The target was the immunity protein CdiI from Burkholderia.

Target sequence: MAGSIVISKEVRVPVSTSQFDYLVSRIGDQFHSSDMWIKDEVYLPMEEGGMSFISTESLNSSGLSIFLATVMRARAASQAEESFPLYENVWNQLVEKLRQDARLGVSGN

Starting minibinder: SQEELERAVEEIVDFLNETFFQIYNRIREETRRILEGRGVPEETINATIRALLAASLRFFRGLRRAVRALV

The two are predicted to dock like this:
């Protein structure tokens, strides 16, 4: 069963089952203890519902910024793994779609 | 055959997952709209939405388990 990382109502990163498992475990390991409320919000569909998606839709701009930083740490930590080339494109998709999200940009800045 | 039944069950589960994804988004959107229209404080809105989504997710997980139990 395929999955997705939902960024906003209209923006998702579609992933295979293996890509989903890979990303959510590695991202999940990188939340600081002070950010667990963000992890709880994002992982709610997977943890409570057993769904093959996580979602950042509920996050405000500050929460999304912290989530992006967490993703960046996870990507960096994963770069030394032999498996990284298999997932490099999906890491790049995820980071790029997060960086493009309107919650992170302010018009006129 | 057993294989055909198992495939049919997984098709039903896939349908339920898609249906619930739409319901999940709808619950979030409509609950926020209604509570904001009543002037409910933001912290209370967020807590209410989280509670509703969590309960709905747990209920839906039970539905999927029941369908899979047919095989």
């Amino acid at each position: 069963m395929a999955g997705s990382i939902v960024i906003s109502k209209e923006v998702r990163v579609p992933v295979s089952t293996s890509q989903f498992d890979y990303l959510v475990s590695r991202i999940g390991d990188q939340f600081h203890s002070s950010d667990m409320w963000i992890k709880d919000e994002v992982y709610l569909p997977m943890e409570e519902g057993g769904m093959s998606f996580i979602s950042t839709e509920s996050l405000n701009s500050s929460g999304l910024s912290i989530f992006l930083a967490t993703v960046m740490r996870a990507r960096a930590a994963s770069q030394a793994e032999e498996s990284f080339p298999l997932y490099e494109n999906v890491w790049n998709q995820l980071v790029e779609k997060l960086r493009q999200d309107a919650r992170l940009g302010v018009s006129g800045n | 055959s057993q294989e055909e039944l198992e495939r049919a069950v997984e098709e039903i589960v896939d349908f339920l997952n898609e249906t619930f994804f739409q319901i999940y988004n709808r619950i979030r959107e409509e609950t926020r709209r209604i509570l904001e229209g009543r002037g409910v404080p933001e912290e209370t809105i967020n807590a209410t939405i989280r509670a509703l989504l969590a309960a709905s997710l747990r209920f839906f997980r039970g539905l999927r388990r029941a369908v899979r139990a047919l095989v």

All structures and binding effects described here were computed, and none was measured.

## Step 1: Arg50 to His and Arg64 to Leu

Two arginines on the binder's second helix were replaced together. Arg50 had formed a salt bridge with target Glu41 and lain against target Asp40, hydrogen bonding to its backbone, while Arg64 had bonded to the backbone of target Gly49. When the binder carried both substitutions, its predicted affinity rose, and this variant became the parent, the design on which the next step was built.

His50 hydrogen bonded to target Glu41 and touched target Leu44, and Leu64 settled against target Met51. Elsewhere, binder Asn17 left Met51 to bond with the backbone of target Ser52, binder Phe20 met Met51, and binder Glu18 paired with target Arg12. The gain could not be assigned to either substitution from this step alone.

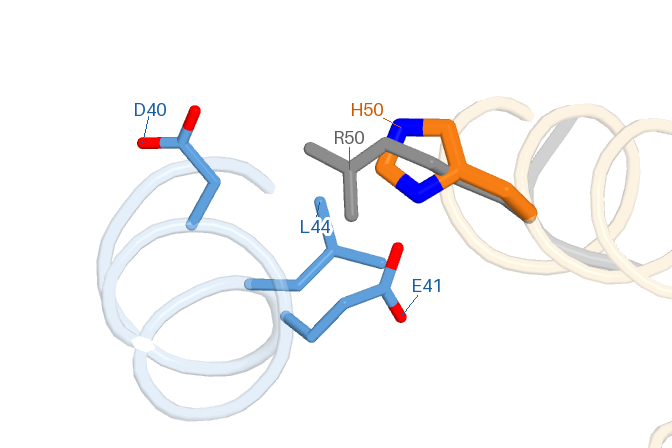
Arg50 to His near target Asp40, Glu41 and Leu44, with the old side chain gray, the new one orange and target residues blue. Here and below, any dashes link polar atoms that lie close in one sampled model; only those that persist from model to model count as bonds in the text.

## Step 2: Leu57 to His

Binder Leu57 had nestled among target Leu44, Pro45, Glu48 and Gly49. In a word, predicted binding with histidine was worse, and by a wide margin, so leucine stayed. The variant could not be placed reliably on the target. A rigid, polar ring probably suited this largely nonpolar surface poorly.

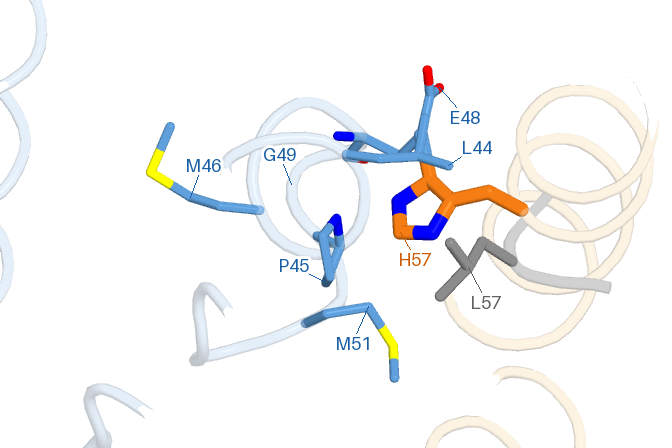
Leu57 to His, with target Leu44, Pro45, Glu48 and Gly49.

## Step 3: Leu64 to Asn

Binder Leu64 had rested on target Met51. In the asparagine mutant, modelled binding was diminished, and the parent was kept. Asn64 only grazed Met51, and binder Asn17 lost its bond to target Ser52, although binder Leu57 gained contact with Met51. The methionine apparently preferred a hydrophobic partner to a short amide.

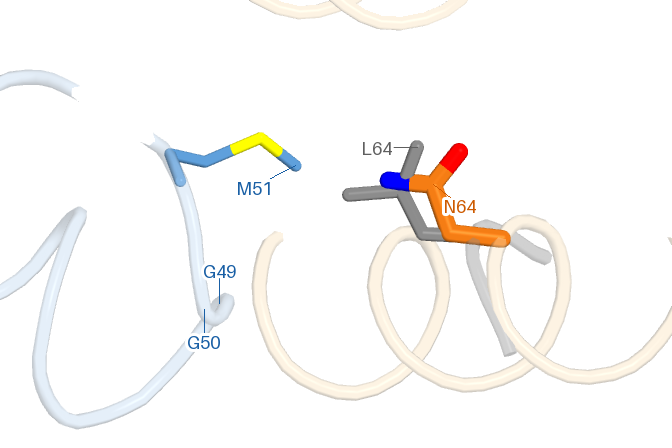
Leu64 to Asn, with target Gly49, Gly50 and Met51.

## Step 4: Phe20 to Asn

Phe20, on the binder's first helix, had also leaned on target Met51. Asparagine in this part of the binding region was predicted to disfavor binding and was not retained. No dependable model of the complex emerged, but a loss of nonpolar cover over Met51 was a plausible cause.

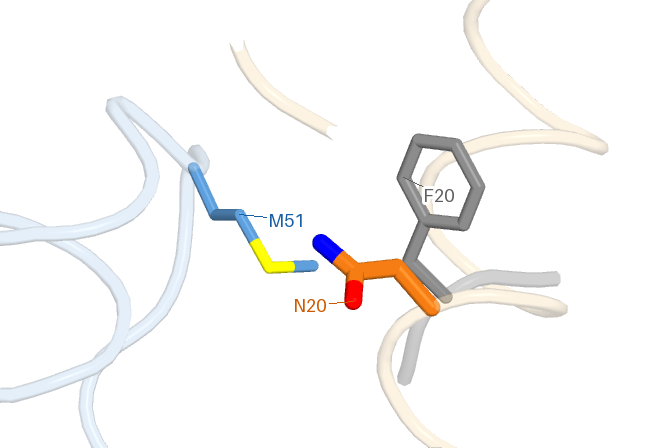
Phe20 to Asn, with target Met51.

## Step 5: Tyr24 to Trp

Binder Tyr24 had lain against target Pro45 and Phe53. As for tryptophan, computed binding suffered badly, and tyrosine remained. The bound arrangement was too uncertain to show contacts, though the larger indole may not have fitted the space that held the phenol.

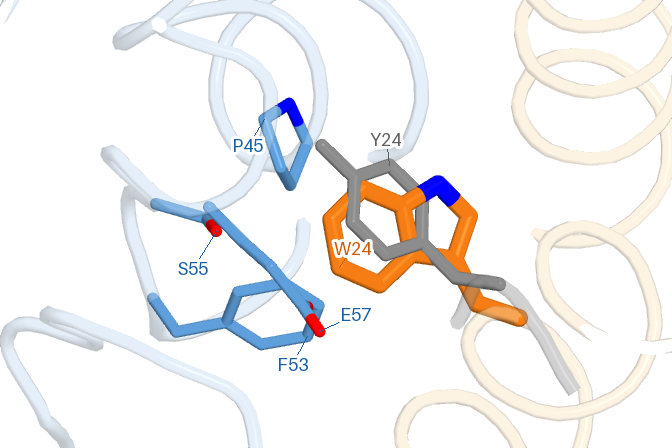
Tyr24 to Trp, with target Pro45, Phe53, Ser55 and Glu57.

## Step 6: Phe21 to Leu

Binder Phe21 had touched Val6, Arg12 and Phe53 on the target's strands. What leucine did was raise the predicted affinity, and it entered the parent. Leu21 kept the contacts with Val6 and Phe53, and binder Arg61 gained a hydrogen bond to the backbone of target Glu48. A smaller aliphatic group perhaps seated more easily on the strands than the ring had.

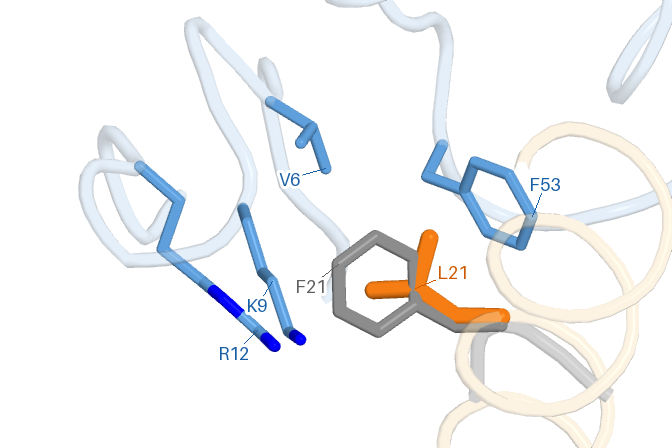
Phe21 to Leu, with target Val6, Lys9, Arg12 and Phe53.

## Step 7: Leu21 to Met

Binder Leu21 had sat on target Val6 and Phe53. With methionine in its place, the expected affinity fell, and leucine was kept. Met21 touched both residues and reached target Arg12 too, so the contacts alone did not explain the loss. Its more flexible chain may have cost more to hold still.

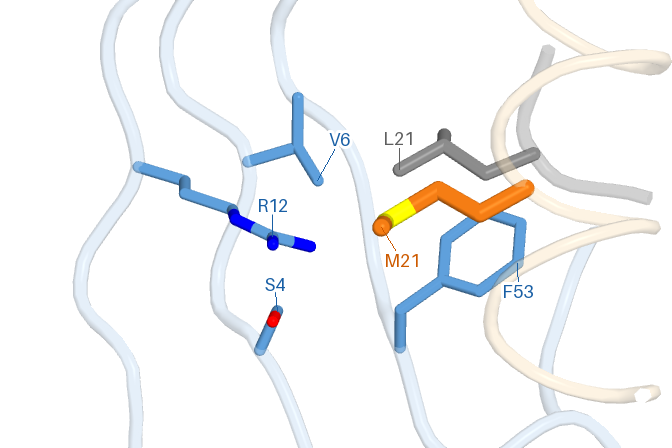
Leu21 to Met, with target Ser4, Val6, Arg12 and Phe53.

## Step 8: Ala54 to Ile

Ala54, on the binder's second helix, had scarcely reached target Leu44 and Glu48. The prediction for isoleucine was, in short, about neutral, and the parent stood. Ile54 pressed against both residues, but binder His50 lost its hydrogen bond to target Glu41. The two effects may have offset each other.

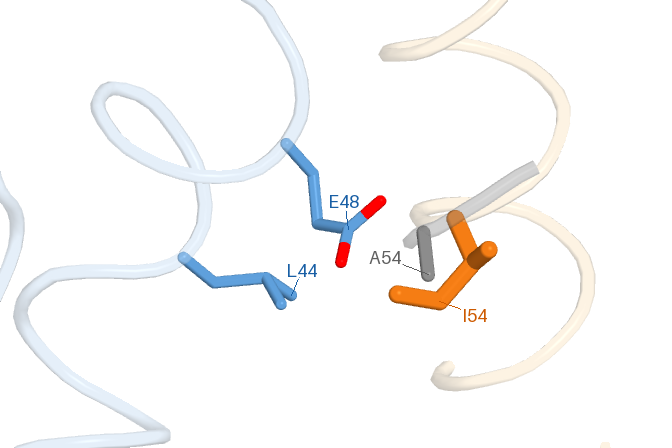
Ala54 to Ile, with target Leu44 and Glu48.

## Step 9: Leu21 to Val and Leu64 to Ser

Two binder leucines were shortened at once: Leu21, which had contacted target Val6 and Phe53, and Leu64, which had covered target Met51. In the double mutant, predicted binding was greatly diminished, and both leucines stayed. The binder's position could not be established with confidence. Lost hydrophobic contact was a likely cause, though each substitution's share was unknown.

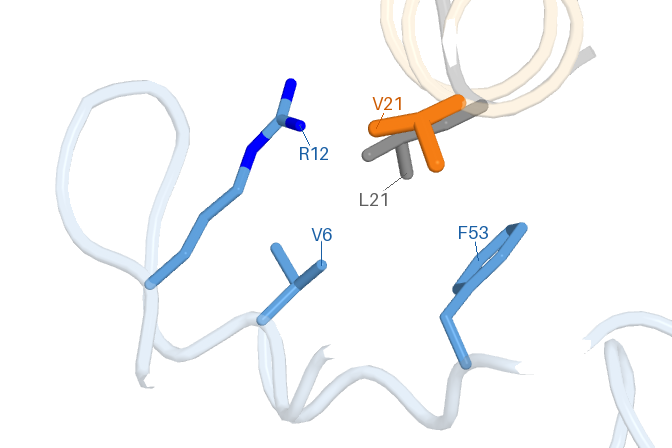
Leu21 to Val, with target Val6, Arg12 and Phe53.

## Step 10: Glu10 to Trp

Glu10, early in the binder's first helix, had just brushed target Met1. Tryptophan here had a roughly neutral influence on modelled binding and was not adopted. Trp10 found no consistent partner on the target, suggesting a peripheral position.

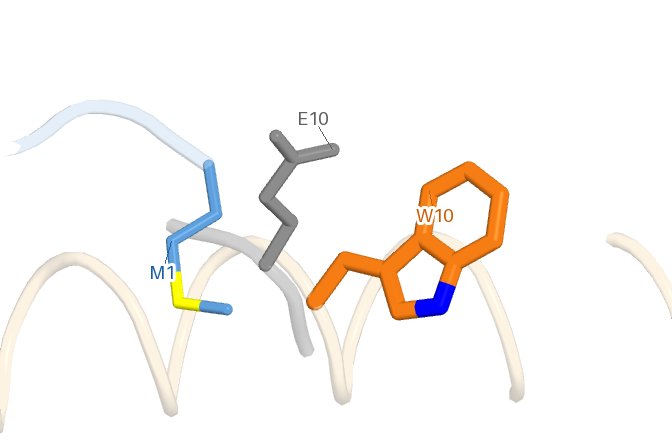
Glu10 to Trp, with target Met1.

## Step 11: Glu10 to Phe

The same binder glutamate, at the edge of contact with target Met1, was changed to phenylalanine. With this substitution, predicted binding was essentially unaffected, and glutamate remained. Phe10 did lie against Met1, but contact with a presumably mobile chain end seemed to be worth little.

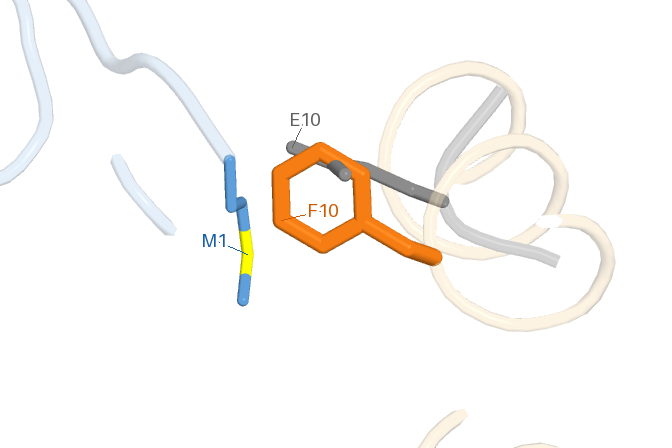
Glu10 to Phe, with target Met1.

## Step 12: Phe60 to Met

Phe60, on the binder's second helix, had adjoined target Met51. The effect of methionine was to leave the computed affinity about unchanged, so the parent was retained. Met60 kept the same contact, which suggested that either large nonpolar side chain could serve.

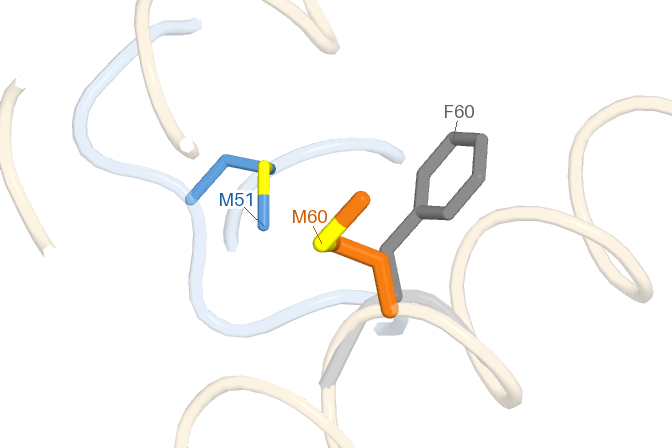
Phe60 to Met, with target Met51.

## Step 13: Asn25 to His

Asn25, on the binder's first helix, had made only glancing contact with target Glu57. Once the binder carried histidine, its predicted affinity rose, and the substitution was carried forward.

His25 hydrogen bonded to Glu57 and rested against target Lys9. Binder Tyr24 exchanged its contact with target Pro45 for a hydrogen bond to target Ser55, and binder Phe20 reached target Phe53. The longer imidazole side chain probably spanned a gap that asparagine could not.

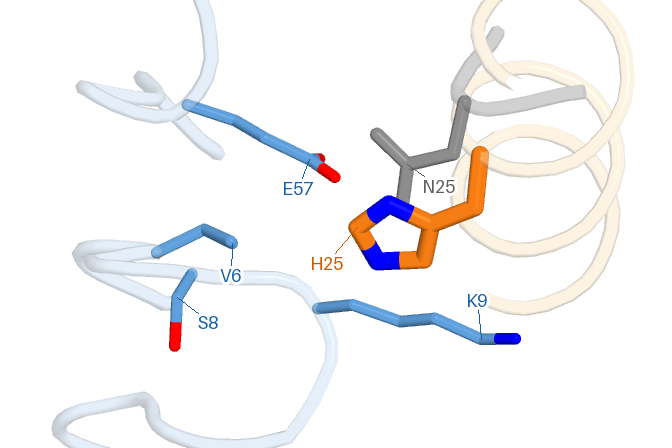
Asn25 to His, with target Val6, Ser8, Lys9 and Glu57.

## Step 14: Ala54 to Ile with His25 present

In the current parent, binder Ala54 had lightly touched target Leu44. Isoleucine at this site was now predicted to favor binding, and it joined the parent. Ile54 made firmer contact with Leu44, while binder His50 again lost its bond to target Glu41. These contacts did not explain the difference from step 8. The parents differed only at position 25, so His25 may have subtly altered how the binder sat.

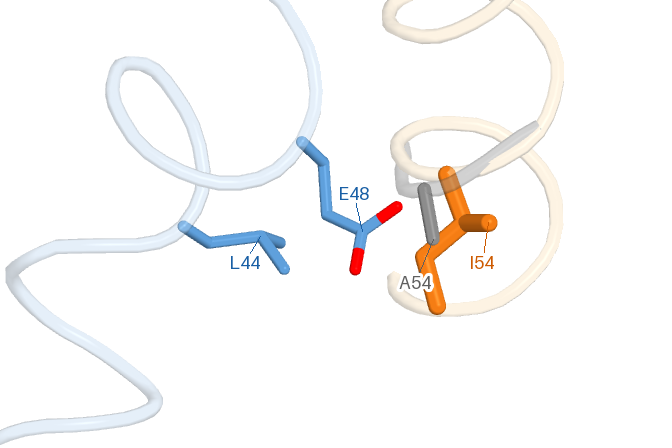
Ala54 to Ile, with target Leu44 and Glu48.

## Step 15: Leu21 to Lys

In this parent, binder Leu21 had touched target Val6, Arg12 and Phe53. In the case of lysine, expected binding suffered severely, and leucine stayed. Lys21 kept Phe53 and hydrogen bonded to target Ser4, but left Val6 and brought its positive charge close to Arg12. Binder Tyr24 lost its bond to target Ser55 and returned to target Pro45. Charge repulsion and poorer hydrophobic contact probably outweighed the new bond.

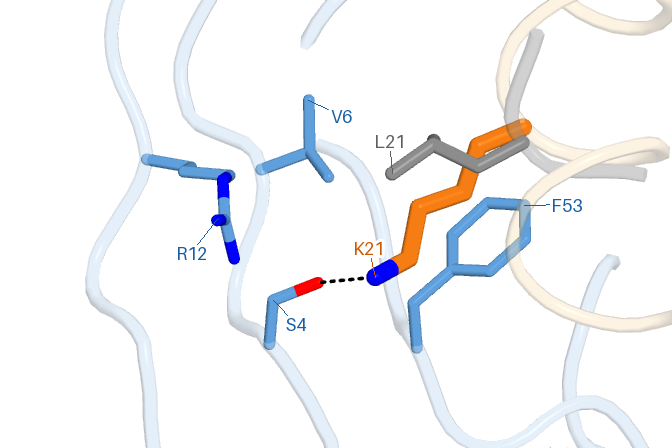
Leu21 to Lys, with target Ser4, Val6, Arg12 and Phe53.

## Step 16: Phe20 to Met

Binder Phe20 had lain across target Met51 and Phe53. What methionine did here was raise the modelled affinity, and it was kept. Met20 held both contacts, and binder Tyr24 regained target Pro45. A flexible chain may have followed this surface better than a ring while keeping the nonpolar character that asparagine lacked.

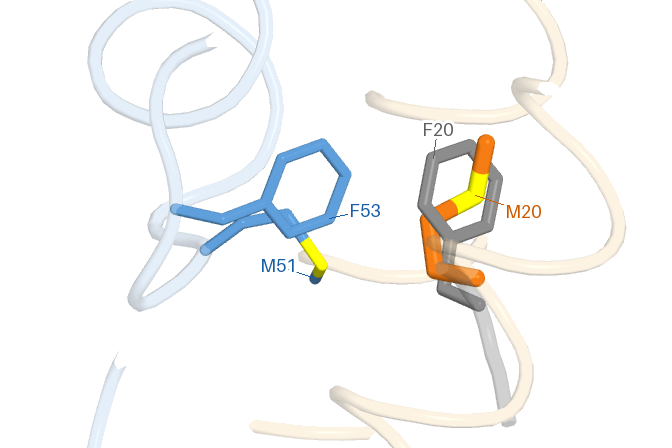
Phe20 to Met, with target Met51 and Phe53.

## The resulting design

The best design came from step 16 and was predicted to bind far better than the start. It carried Phe20 to Met, Phe21 to Leu, Asn25 to His, Arg50 to His, Ala54 to Ile and Arg64 to Leu.

Final sequence: SQEELERAVEEIVDFLNETMLQIYHRIREETRRILEGRGVPEETINATIHALLIASLRFFRGLLRAVRALV

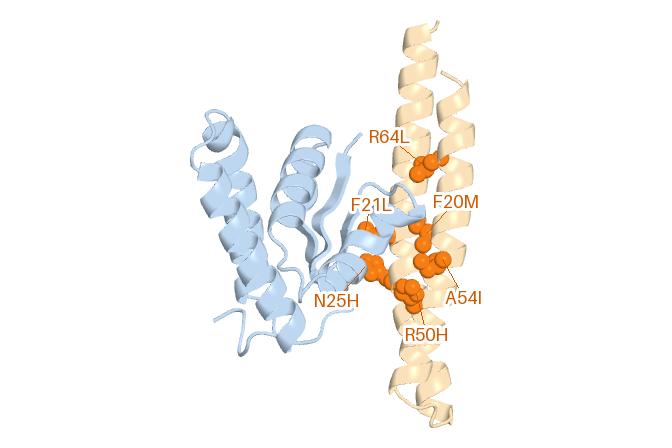
The final complex, with the target pale blue, the binder pale orange and side chains that differ from the start as orange spheres.

The predictions favored a hydrophobic core supplied by both binder helices. On the first, Met20, Leu21 and Tyr24 gathered around target Phe53. On the second, Ile54 and Leu57 covered target Leu44, although isoleucine helped only once His25 was present. Target Met51 was well served by leucine at binder position 64 and either phenylalanine or methionine at 60.

Around that core, the favored design matched polar groups. Binder Glu18, Glu29 and Arg58 paired with target Arg12, Lys9 and Glu48, respectively, and binder Asn17 and Arg61 bonded to the target backbone, though none of these was varied. Binder Tyr24 and His25 hydrogen bonded to target Ser55 and Glu57.

The predictions argued against polar replacements at binder positions 20, 57 and 64, tryptophan at 24, and positive charge at 21, and they gave aromatic rings at 10 no advantage. Within the core, they favored shape as well as hydrophobicity: methionine over phenylalanine at 20, but leucine over both at 21.